User: The target is a type II toxin-antitoxin system mRNA interferase toxin of the RelE/StbE family, from Lactobacillaceae.

Target sequence: MKVFKTKQFDKNFQKYVRSDGDKEKFIQALLILTDGRKLPKNEYHDHQLLHQRNGVRDFHLASDLVVVYYRIIEDRIEFLDVGPHSKVFKKFRKF

Starting nanobody: QVQLVESGGGSVQAGGSLRLSCAASGSISNASAVGWFRQAPGKEREGVAALSFHLANIYYADSVKGRFTVSLDNAKNTVYLQMNSLKPEDTALYYCAAGEETDDEDILRAAFDYWGQGTQVTVSA

This is the structural model for those sequences.
């Protein structure tokens, strides 16, 4: 499984994913996804975006901290953005 | 400020599997990265796998990709290394290490602040 991150994701990860617990929760999600497994819904609330394109999904690290990603079939995941709902959904609702 | 204790080493025939554990006495998320290293007799210590909490990434040495898998149990402050399809070349003393910020390219060659005492893995032909 190849993992890609946009420059936007990297910048916003440093800006918004501040606590050690949130960082650890992201790494756990990354380990699950790269192992080809689904994220536990009760922990991550992983789901497709309503106006999704190309299988765009999100999951939660905290009550107001959302990761947006998509998976290209078989061997690639790309993390697109992370941040508060208002910043992330404003951006991706235009898709 | 973190003590690391490895376990799960042992002897196995080629093609077999072992799972190593690294239990941390402090919160493992306080470190920016955690990794598995190994040293075979007469060889330099080499990085096997690592997690960077700071850089949000997972790393594997090319020699173990597809055979070894890192996992994490947050509740137990424990990192695991699942080793499948073991080869005699995997015979080594395996160490868990934790530390502060590292570069992506060099994490498997990084000097880490805290090290366990190691657990022996021996793979027979």
């Amino acid at each position: 499984m190849k993992v890609f991150k946009t420059k936007q994701f990297d910048k916003n990860f440093q800006k918004y994913v501040r606590s050690d617990g949130d960082k650890e929760k992201f790494i756990q999600a990354l380990l699950i996804l790269t192992d080809g497994r689904k994220l536990p819904k009760n922990e991550y609330h992983d789901h497709q975006l309503l106006h999704q394109r190309n299988g765009v999904r999100d999951f939660h690290l905290a009550s107001d901290l959302v990761v947006v990603y998509y998976r290209i079939i078989e061997d690639r995941i790309e993390f697109l953005d992370v941040g508060p709902h208002s910043k992330v959904f404003k951006k991706f609702r235009k898709f | 400020q973190v003590q690391l204790v490895e376990s799960g080493g042992g002897s196995v025939q080629a093609g077999g599997s072992l799972r190593l554990s690294c239990a941390a006495s402090g919160s493992i998320s306080n470190a920016s990265a955690v990794g598995w290293f190994r040293q075979a007799p007469g060889k330099e210590r080499e990085g096997v796998a690592a997690l960077s909490f700071h850089l949000a990434n997972i790393y594997y040495a090319d020699s173990v990709k597809g055979r070894f898998t890192v996992s994490l149990d947050n509740a137990k402050n424990t990192v695991y290394l699942q080793m499948n399809s073991l080869k005699p070349e995997d015979t080594a003393l395996y160490y868990c290490a934790a530390g502060e910020e590292t570069d992506d390219e060099d994490i498997l060659r990084a000097a880490f602040d805290y090290w366990g005492q190691g657990t022996q893995v021996t793979v027979s032909a």

Model: All structures and outcomes here are computed, so designs are judged by their predicted interfaces and not by measured affinities.

User: What does N57D+G99S do to the nanobody in the first round?

Model: Asn57 in CDR2 grazes the target's Lys5, Ile27 and Leu30, while Gly99 in CDR3 has no stable contact. The variant comes out far behind the starting design, our reference, and cannot be placed reliably on the target. A charge beside hydrophobic Ile27 and Leu30 may be costly, though G99S could also contribute.

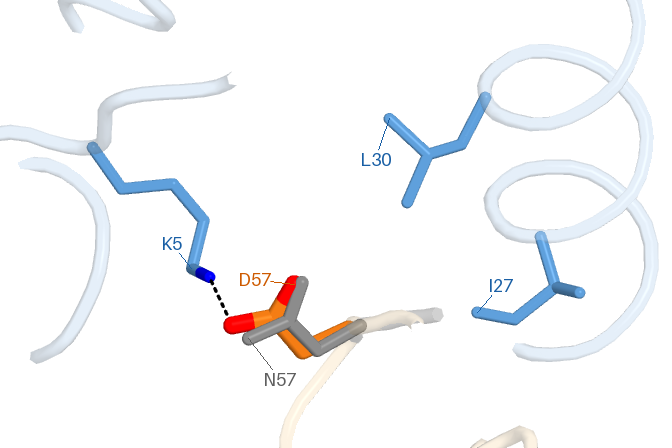
N57D is shown by target Lys5, Ile27 and Leu30, with the old side chain gray, the new one orange and target residues blue. Each close-up shows one of several predicted models, with close polar atoms joined by dashes; some don't hold up in repeat predictions, and the text doesn't count them.

User: What about I28T+S52P?

Model: Ile28 in CDR1 makes no lasting contact, and Ser52 in CDR2 brushes target Ile27. The modelled interface deteriorates sharply, leaving no dependable pose. Proline may distort the CDR2 backbone, or Ile28 may be needed to support its own loop.

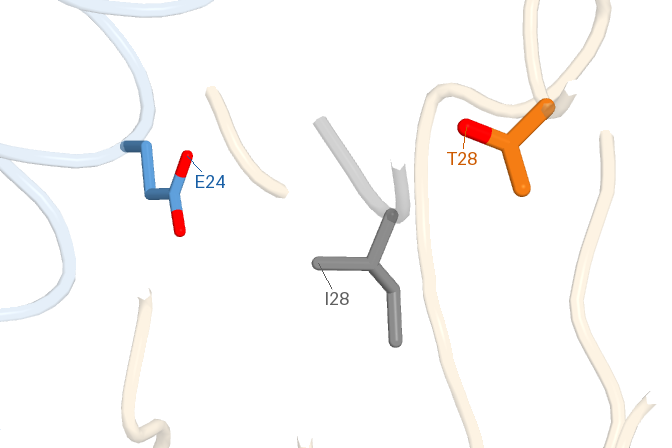
I28T is overlaid on the earlier pose, near target Glu24.

User: How does S29A+N30S fare?

Model: In CDR1, Ser29 rests against target Asp20 and Glu24 and hydrogen-bonds to the latter, while Asn30 skims Asp20. This pair is superior by the score and becomes the reference. Ala29 keeps both packing contacts without the hydrogen bond, and Ser30 still skims Asp20. A compact fit may matter more here than that bond, although neither mutation is tested alone.

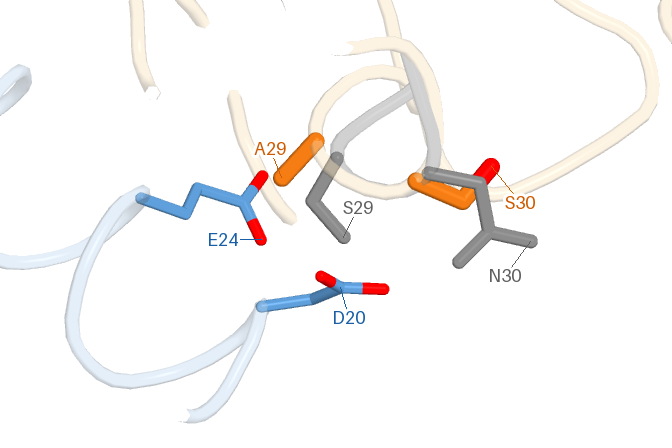
S29A+N30S appears beside target Asp20 and Glu24.

User: And S30Y+A56M?

Model: Ser30 lightly touches target Asp20. Ala56 in CDR2 nestles against target Phe13 and Phe26, with a backbone hydrogen bond to Lys5. The modelled interaction gets much weaker. Met56 keeps those contacts and reaches target Lys23 and Ile27, while Tyr30 has no steady partner. Neighbouring binder residues gain contacts with target Val3, Lys5 and Thr34, but binder Ala29 leaves Asp20 and Glu24, and binder Phe53 leaves Lys23. The added bulk probably shifts the nanobody and lifts CDR1 away.

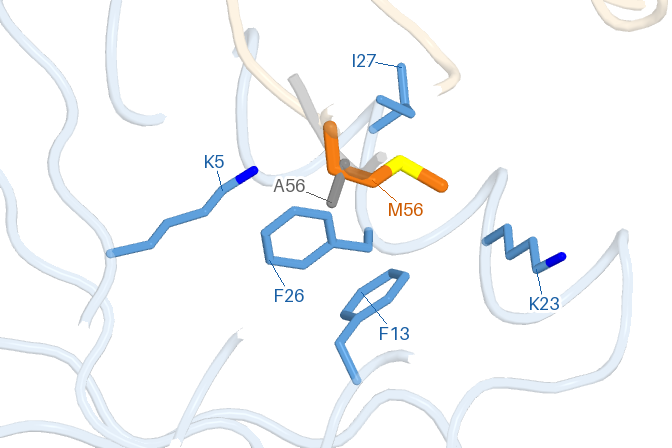
A56M is drawn among target Lys5, Phe13, Lys23, Phe26 and Ile27.

User: What happens with L51Y+F53L?

Model: Both lie in CDR2, Leu51 against target Ile27 and Leu31, and Phe53 across target Lys23, Glu24 and Ile27. The result is far inferior by the score, with no trustworthy placement. Tyrosine may crowd this hydrophobic helix face, and leucine may cover less of it than the phenyl ring does.

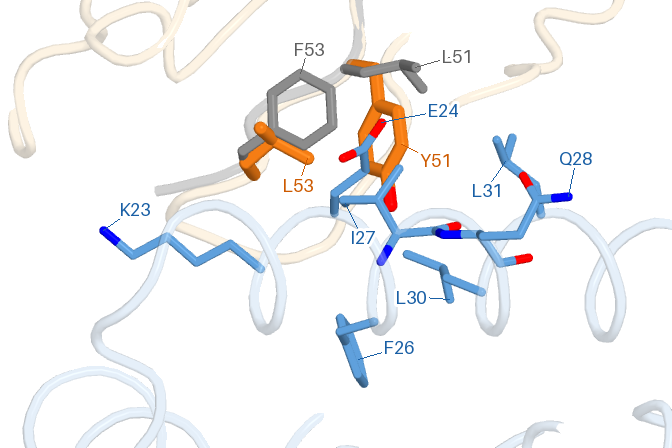
L51Y+F53L is superimposed on the earlier pose, by target Lys23, Glu24, Ile27 and Leu31.

User: What does A29K+S30Y give?

Model: Ala29 sits against target Asp20 and Glu24, and Ser30 just reaches Asp20. The variant comes out behind in the prediction. Lys29 only grazes the two acids, and Tyr30 grazes Asp20. Although lysine offers a complementary charge, larger side chains seem to spoil the close fit.

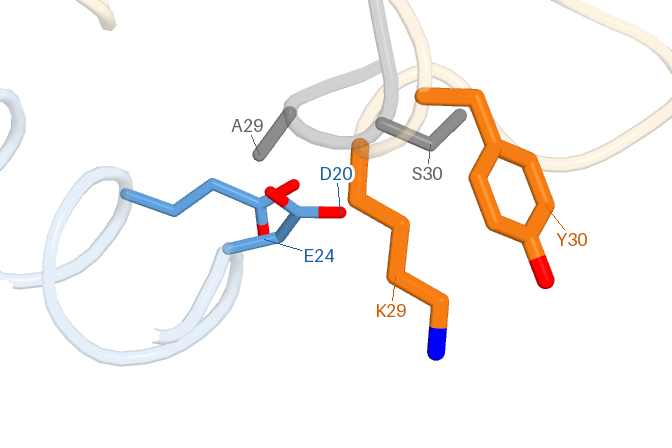
A29K+S30Y is shown with target Asp20 and Glu24.

User: How about A111N+D113N in CDR3?

Model: Neither Ala111 nor Asp113 touches the target consistently. The modelled interface improves, and this design becomes the reference. The two asparagines make no steady contact either, so direct contacts do not explain the gain.

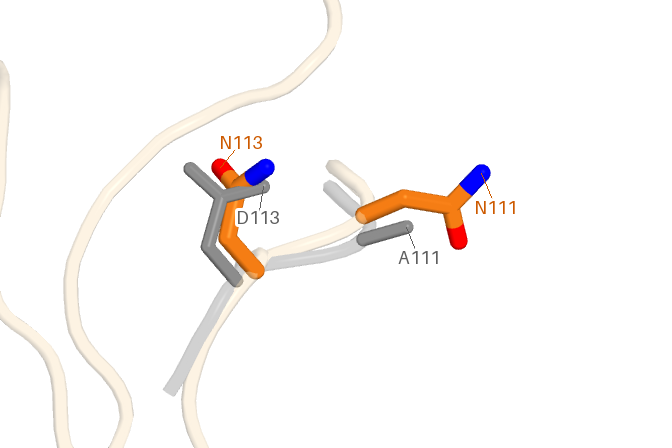
A111N+D113N is shown with no target residue close enough to draw.

User: What comes of L55G+N57S?

Model: In the reference's CDR2, Leu55 brushes target Lys5, and Asn57 now hydrogen-bonds to it. The prediction is essentially unchanged, so the reference stays. Gly55 still brushes Lys5 and Ser57 keeps the bond, suggesting that another small polar residue can do the job of asparagine.

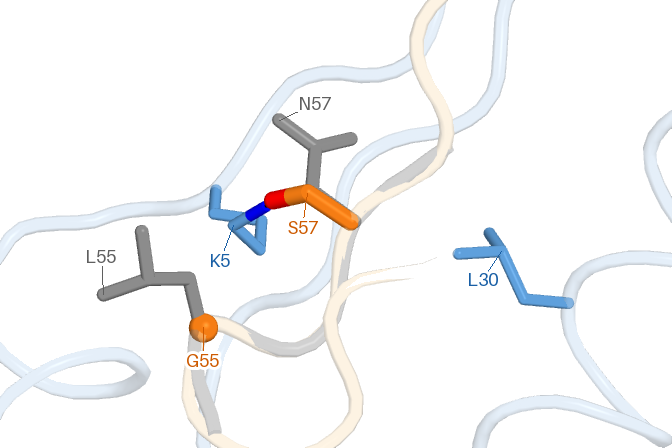
L55G+N57S appears near target Lys5 and Leu30.

User: And a round with S30E+F53E+L55Q+N57T?

Model: Phe53 covers target Lys23, Glu24 and Ile27, and Ser30 skims target Asp20. Leu55 grazes target Lys5, to which Asn57 hydrogen-bonds. This set falls far behind in the prediction, and its pose is uncertain. Losing the aromatic ring and bringing glutamates near Asp20 and Glu24 are plausible causes, but the effects cannot be separated.

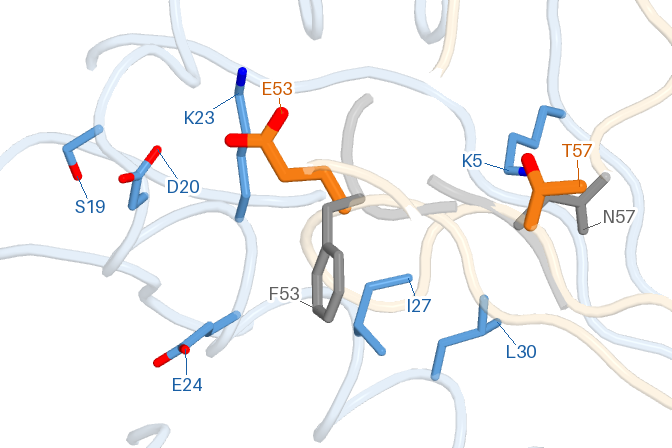
F53E+N57T is laid onto the earlier pose, near target Lys5, Asp20, Lys23, Glu24 and Ile27.

User: What does S27T+S30I+S52R+A56P do?

Model: Ser27 and Ser30 in CDR1 and Ser52 in CDR2 lightly touch target Glu24, Asp20 and Ile27, respectively. Ala56 meets target Phe13 and Phe26 and bonds to Lys5 through its backbone. The modelled interface deteriorates severely, and no reliable arrangement emerges. Proline restricts the backbone and lacks an amide hydrogen, so it may disrupt that bond, while Arg52 may be too large.

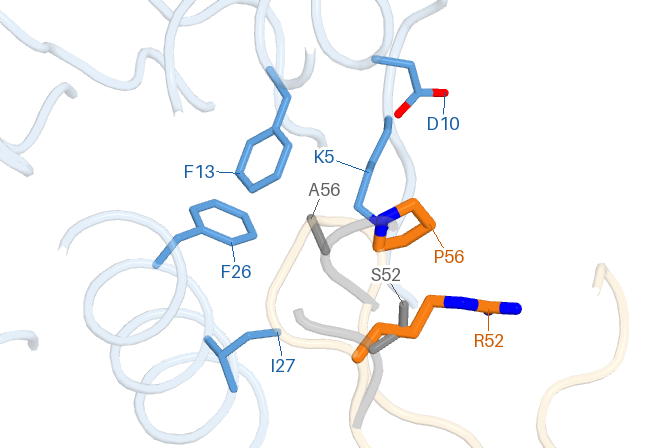
S52R+A56P is overlaid on the earlier pose, by target Lys5, Phe13, Phe26 and Ile27.

User: How does A29R+L55W compare?

Model: Ala29 lies against target Asp20 and Glu24, and Leu55 has only a glancing contact with target Lys5. By the score the pair is far inferior, with no credible pose. Arginine may crowd position 29, as lysine seems to, though the bulky tryptophan could be responsible too.

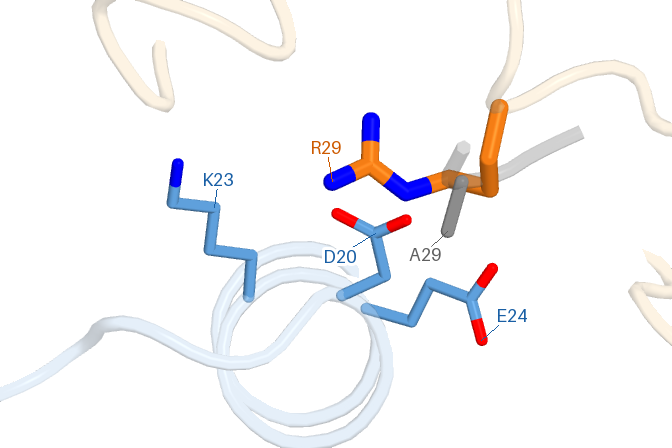
A29R is drawn beside target Asp20, Lys23 and Glu24.

User: What about D103R+E105V?

Model: Asp103 and Glu105 are CDR3 residues without stable target contacts. The variant comes out about level and is not carried forward. Arg103 and Val105 do not engage the target either, which may be why such a large change in charge matters so little.

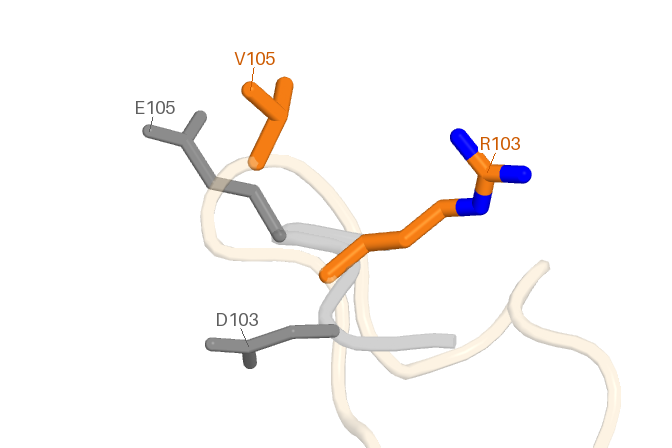
D103R+E105V appears with no target residue within drawing range.

User: And L55F+A56T?

Model: Leu55 skims target Lys5, while Ala56 has its backbone bond to Lys5 and its methyl group against target Phe13 and Phe26. The modelled interaction gets much weaker. Yet those contacts persist, Thr56 adds a hydrogen bond to Lys5, and binder Ser27, Ile28 and Asn74 gain hydrogen bonds to target Glu24. The contacts do not account for the loss. One possibility is that a branched, polar side chain suits the aromatic patch poorly.

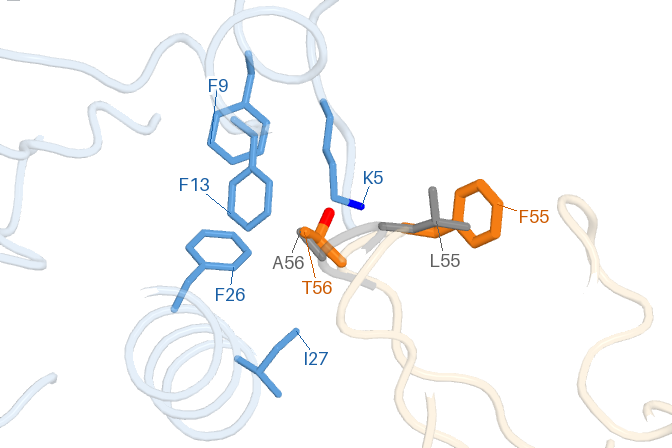
L55F+A56T is shown among target Lys5, Phe9, Phe13, Phe26 and Ile27.

User: What happens with H54G+A56G?

Model: His54 in CDR2 makes a backbone hydrogen bond to target Gln14, and Ala56 contacts target Lys5, Phe13 and Phe26. The pair is inferior by the score. Gly54 loses the Gln14 bond and only brushes target Phe13 and Lys23. Gly56 keeps the backbone bond to Lys5 and binder Leu55 gains one, but position 56 no longer packs against the phenylalanines. The missing methyl group and a looser loop are both likely contributors.

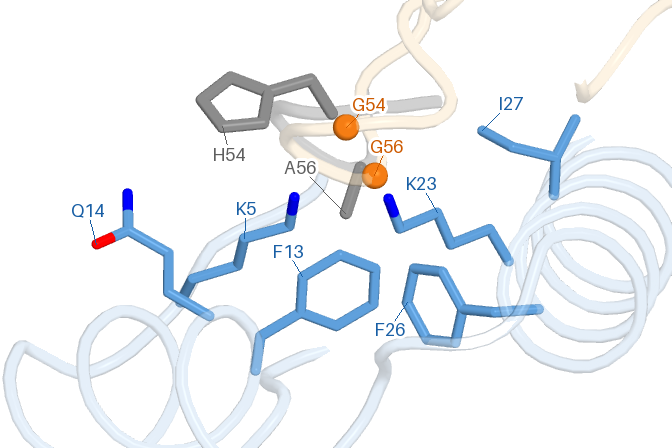
H54G+A56G appears with target Lys5, Phe13, Gln14, Lys23 and Phe26.

User: What does S27L+L51Q+S52A+N57L give?

Model: Ser27 and Ser52 graze target Glu24 and Ile27, respectively. Leu51 rests on target Ile27 and Leu31, and Asn57 hydrogen-bonds to target Lys5. The design comes out far behind, without a settled position on the target. Mismatched chemistry may explain it, since glutamine brings polarity to a hydrophobic patch and the side chain of Leu57 cannot hydrogen-bond.

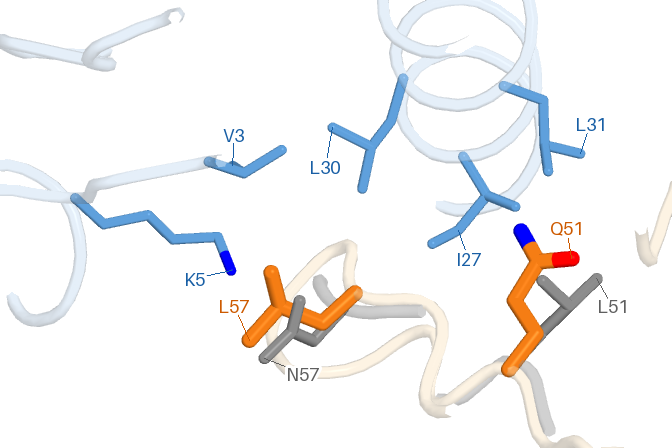
L51Q+N57L is superimposed on the earlier pose, near target Lys5, Ile27, Leu30 and Leu31.

User: How does N57S+E100T+T102G+D103R fare?

Model: Asn57 bonds to target Lys5, whereas Glu100, Thr102 and Asp103 in CDR3 have no regular partners on the target. The modelled interaction gets stronger, making this the reference. Ser57 preserves the bond, and the new CDR3 residues still lack steady contacts. N57S and D103R each appear in an earlier neutral pair, which hints at an indirect effect of E100T, T102G or the combination, but the contacts offer no explanation.

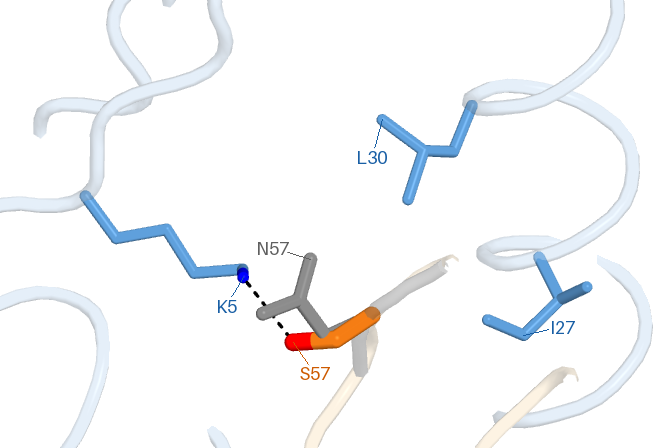
N57S is drawn near target Lys5, Ile27 and Leu30.

User: What about H54G+L55G?

Model: His54 has its backbone bond to target Gln14, and Leu55 just reaches target Lys5. The modelled interface deteriorates. Both contacts survive with glycine, so the cause may lie elsewhere, perhaps in the flexibility that adjacent glycines give CDR2.

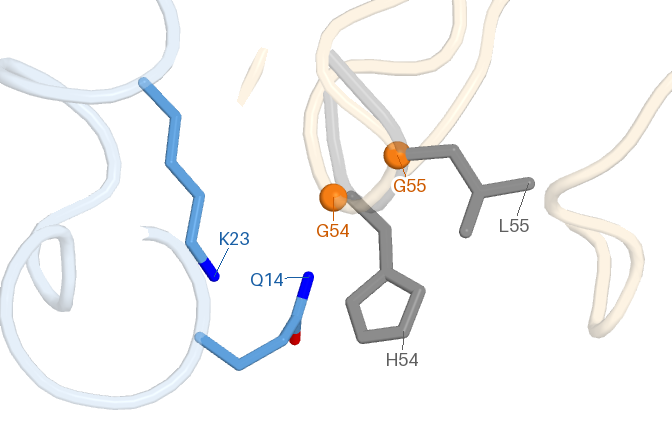
H54G+L55G is shown beside target Gln14 and Lys23.

User: And S52V+F53R+A56V+I58L?

Model: All four are in CDR2. Ser52 skims target Ile27, Phe53 spans target Lys23, Glu24 and Ile27, Ala56 meets target Lys5, Phe13 and Phe26, and Ile58 leans on target Leu30 and Leu31. The variant is greatly inferior by the score, and its placement is unreliable. Arginine in place of the ring and a branched valine at position 56 could each disturb the packing, though no single mutation can be blamed.

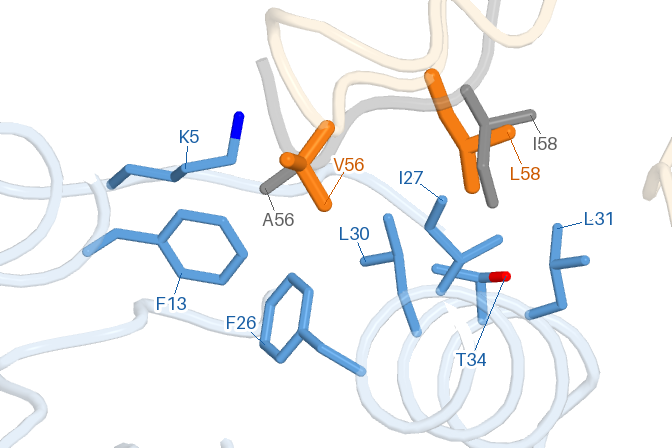
A56V+I58L appears among target Lys5, Phe13, Phe26, Leu30 and Leu31.

User: What does L55G+L108R do?

Model: Leu55 grazes target Lys5, and Leu108 in CDR3 has no persistent contact. The pair comes out behind in the prediction. Gly55 still grazes Lys5 and Arg108 finds no steady partner, but binder Ser57 loses its hydrogen bond to Lys5, which may account for the drop. Since L55G is tolerated alongside N57S earlier, Arg108 or the altered CDR3 background may be involved.

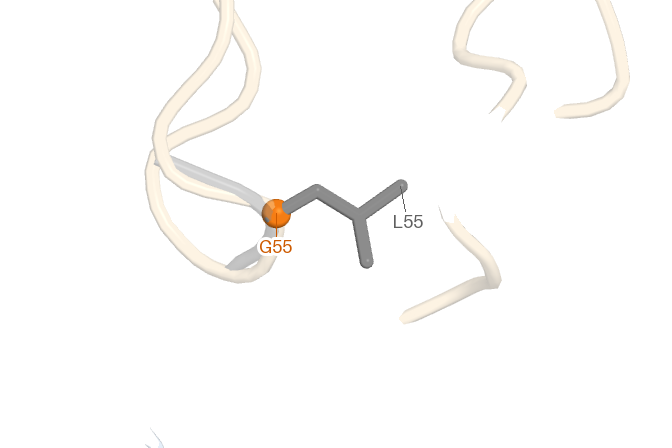
L55G is shown with no target residue near enough to draw.

User: Which design is best overall?

Model: It is the current reference, which carries S29A+N30S+N57S+E100T+T102G+D103R+A111N+D113N. It comes out far ahead of the start in the prediction, with a confidently modelled interface.

Final sequence: QVQLVESGGGSVQAGGSLRLSCAASGSIASASAVGWFRQAPGKEREGVAALSFHLASIYYADSVKGRFTVSLDNAKNTVYLQMNSLKPEDTALYYCAAGTEGRDEDILRANFNYWGQGTQVTVSA

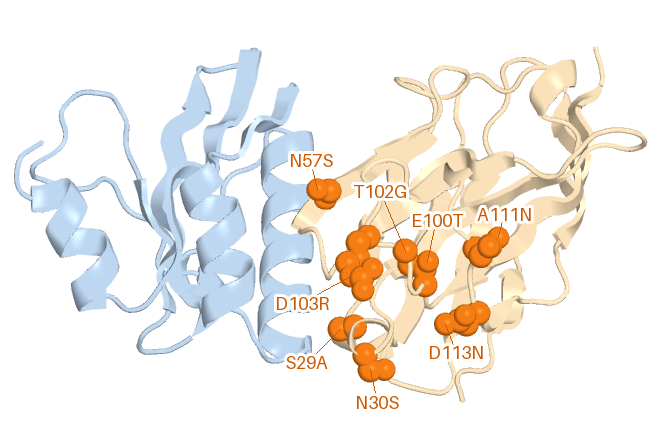
The whole final complex is shown with the target pale blue, the binder pale orange and the side chains that differ from the start as orange spheres.

User: What does this target want from a binder?

Model: The predictions favor an interface carried by CDR2, with hydrophobic side chains against the target's helical surface. Binder Leu51 and Ile58 cover target Ile27, Leu30 and Leu31, and the ring of binder Phe53 lies across target Lys23, Glu24 and Ile27. At binder position 56, alanine appears to be the size that suits target Phe13 and Phe26, as every variant replacing it falls behind.

Around that core, they favor backbone hydrogen bonds from binder His54 to target Gln14 and from binder Ala56 to target Lys5, plus a neutral polar serine or asparagine at position 57 for Lys5. Binder position 29 is best kept small against target Asp20 and Glu24, and framework Asn74 also rests on Glu24. CDR3 changes can help without touching the target, though charge alone does not explain which do.

Because the mutations come in groups, the things to avoid are inferences: bulk at positions 29 and 56, charge at 53, polar replacements at 51, and proline or paired glycines in CDR2. The predictions favor preserving this close fit over simply adding contacts or hydrogen bonds.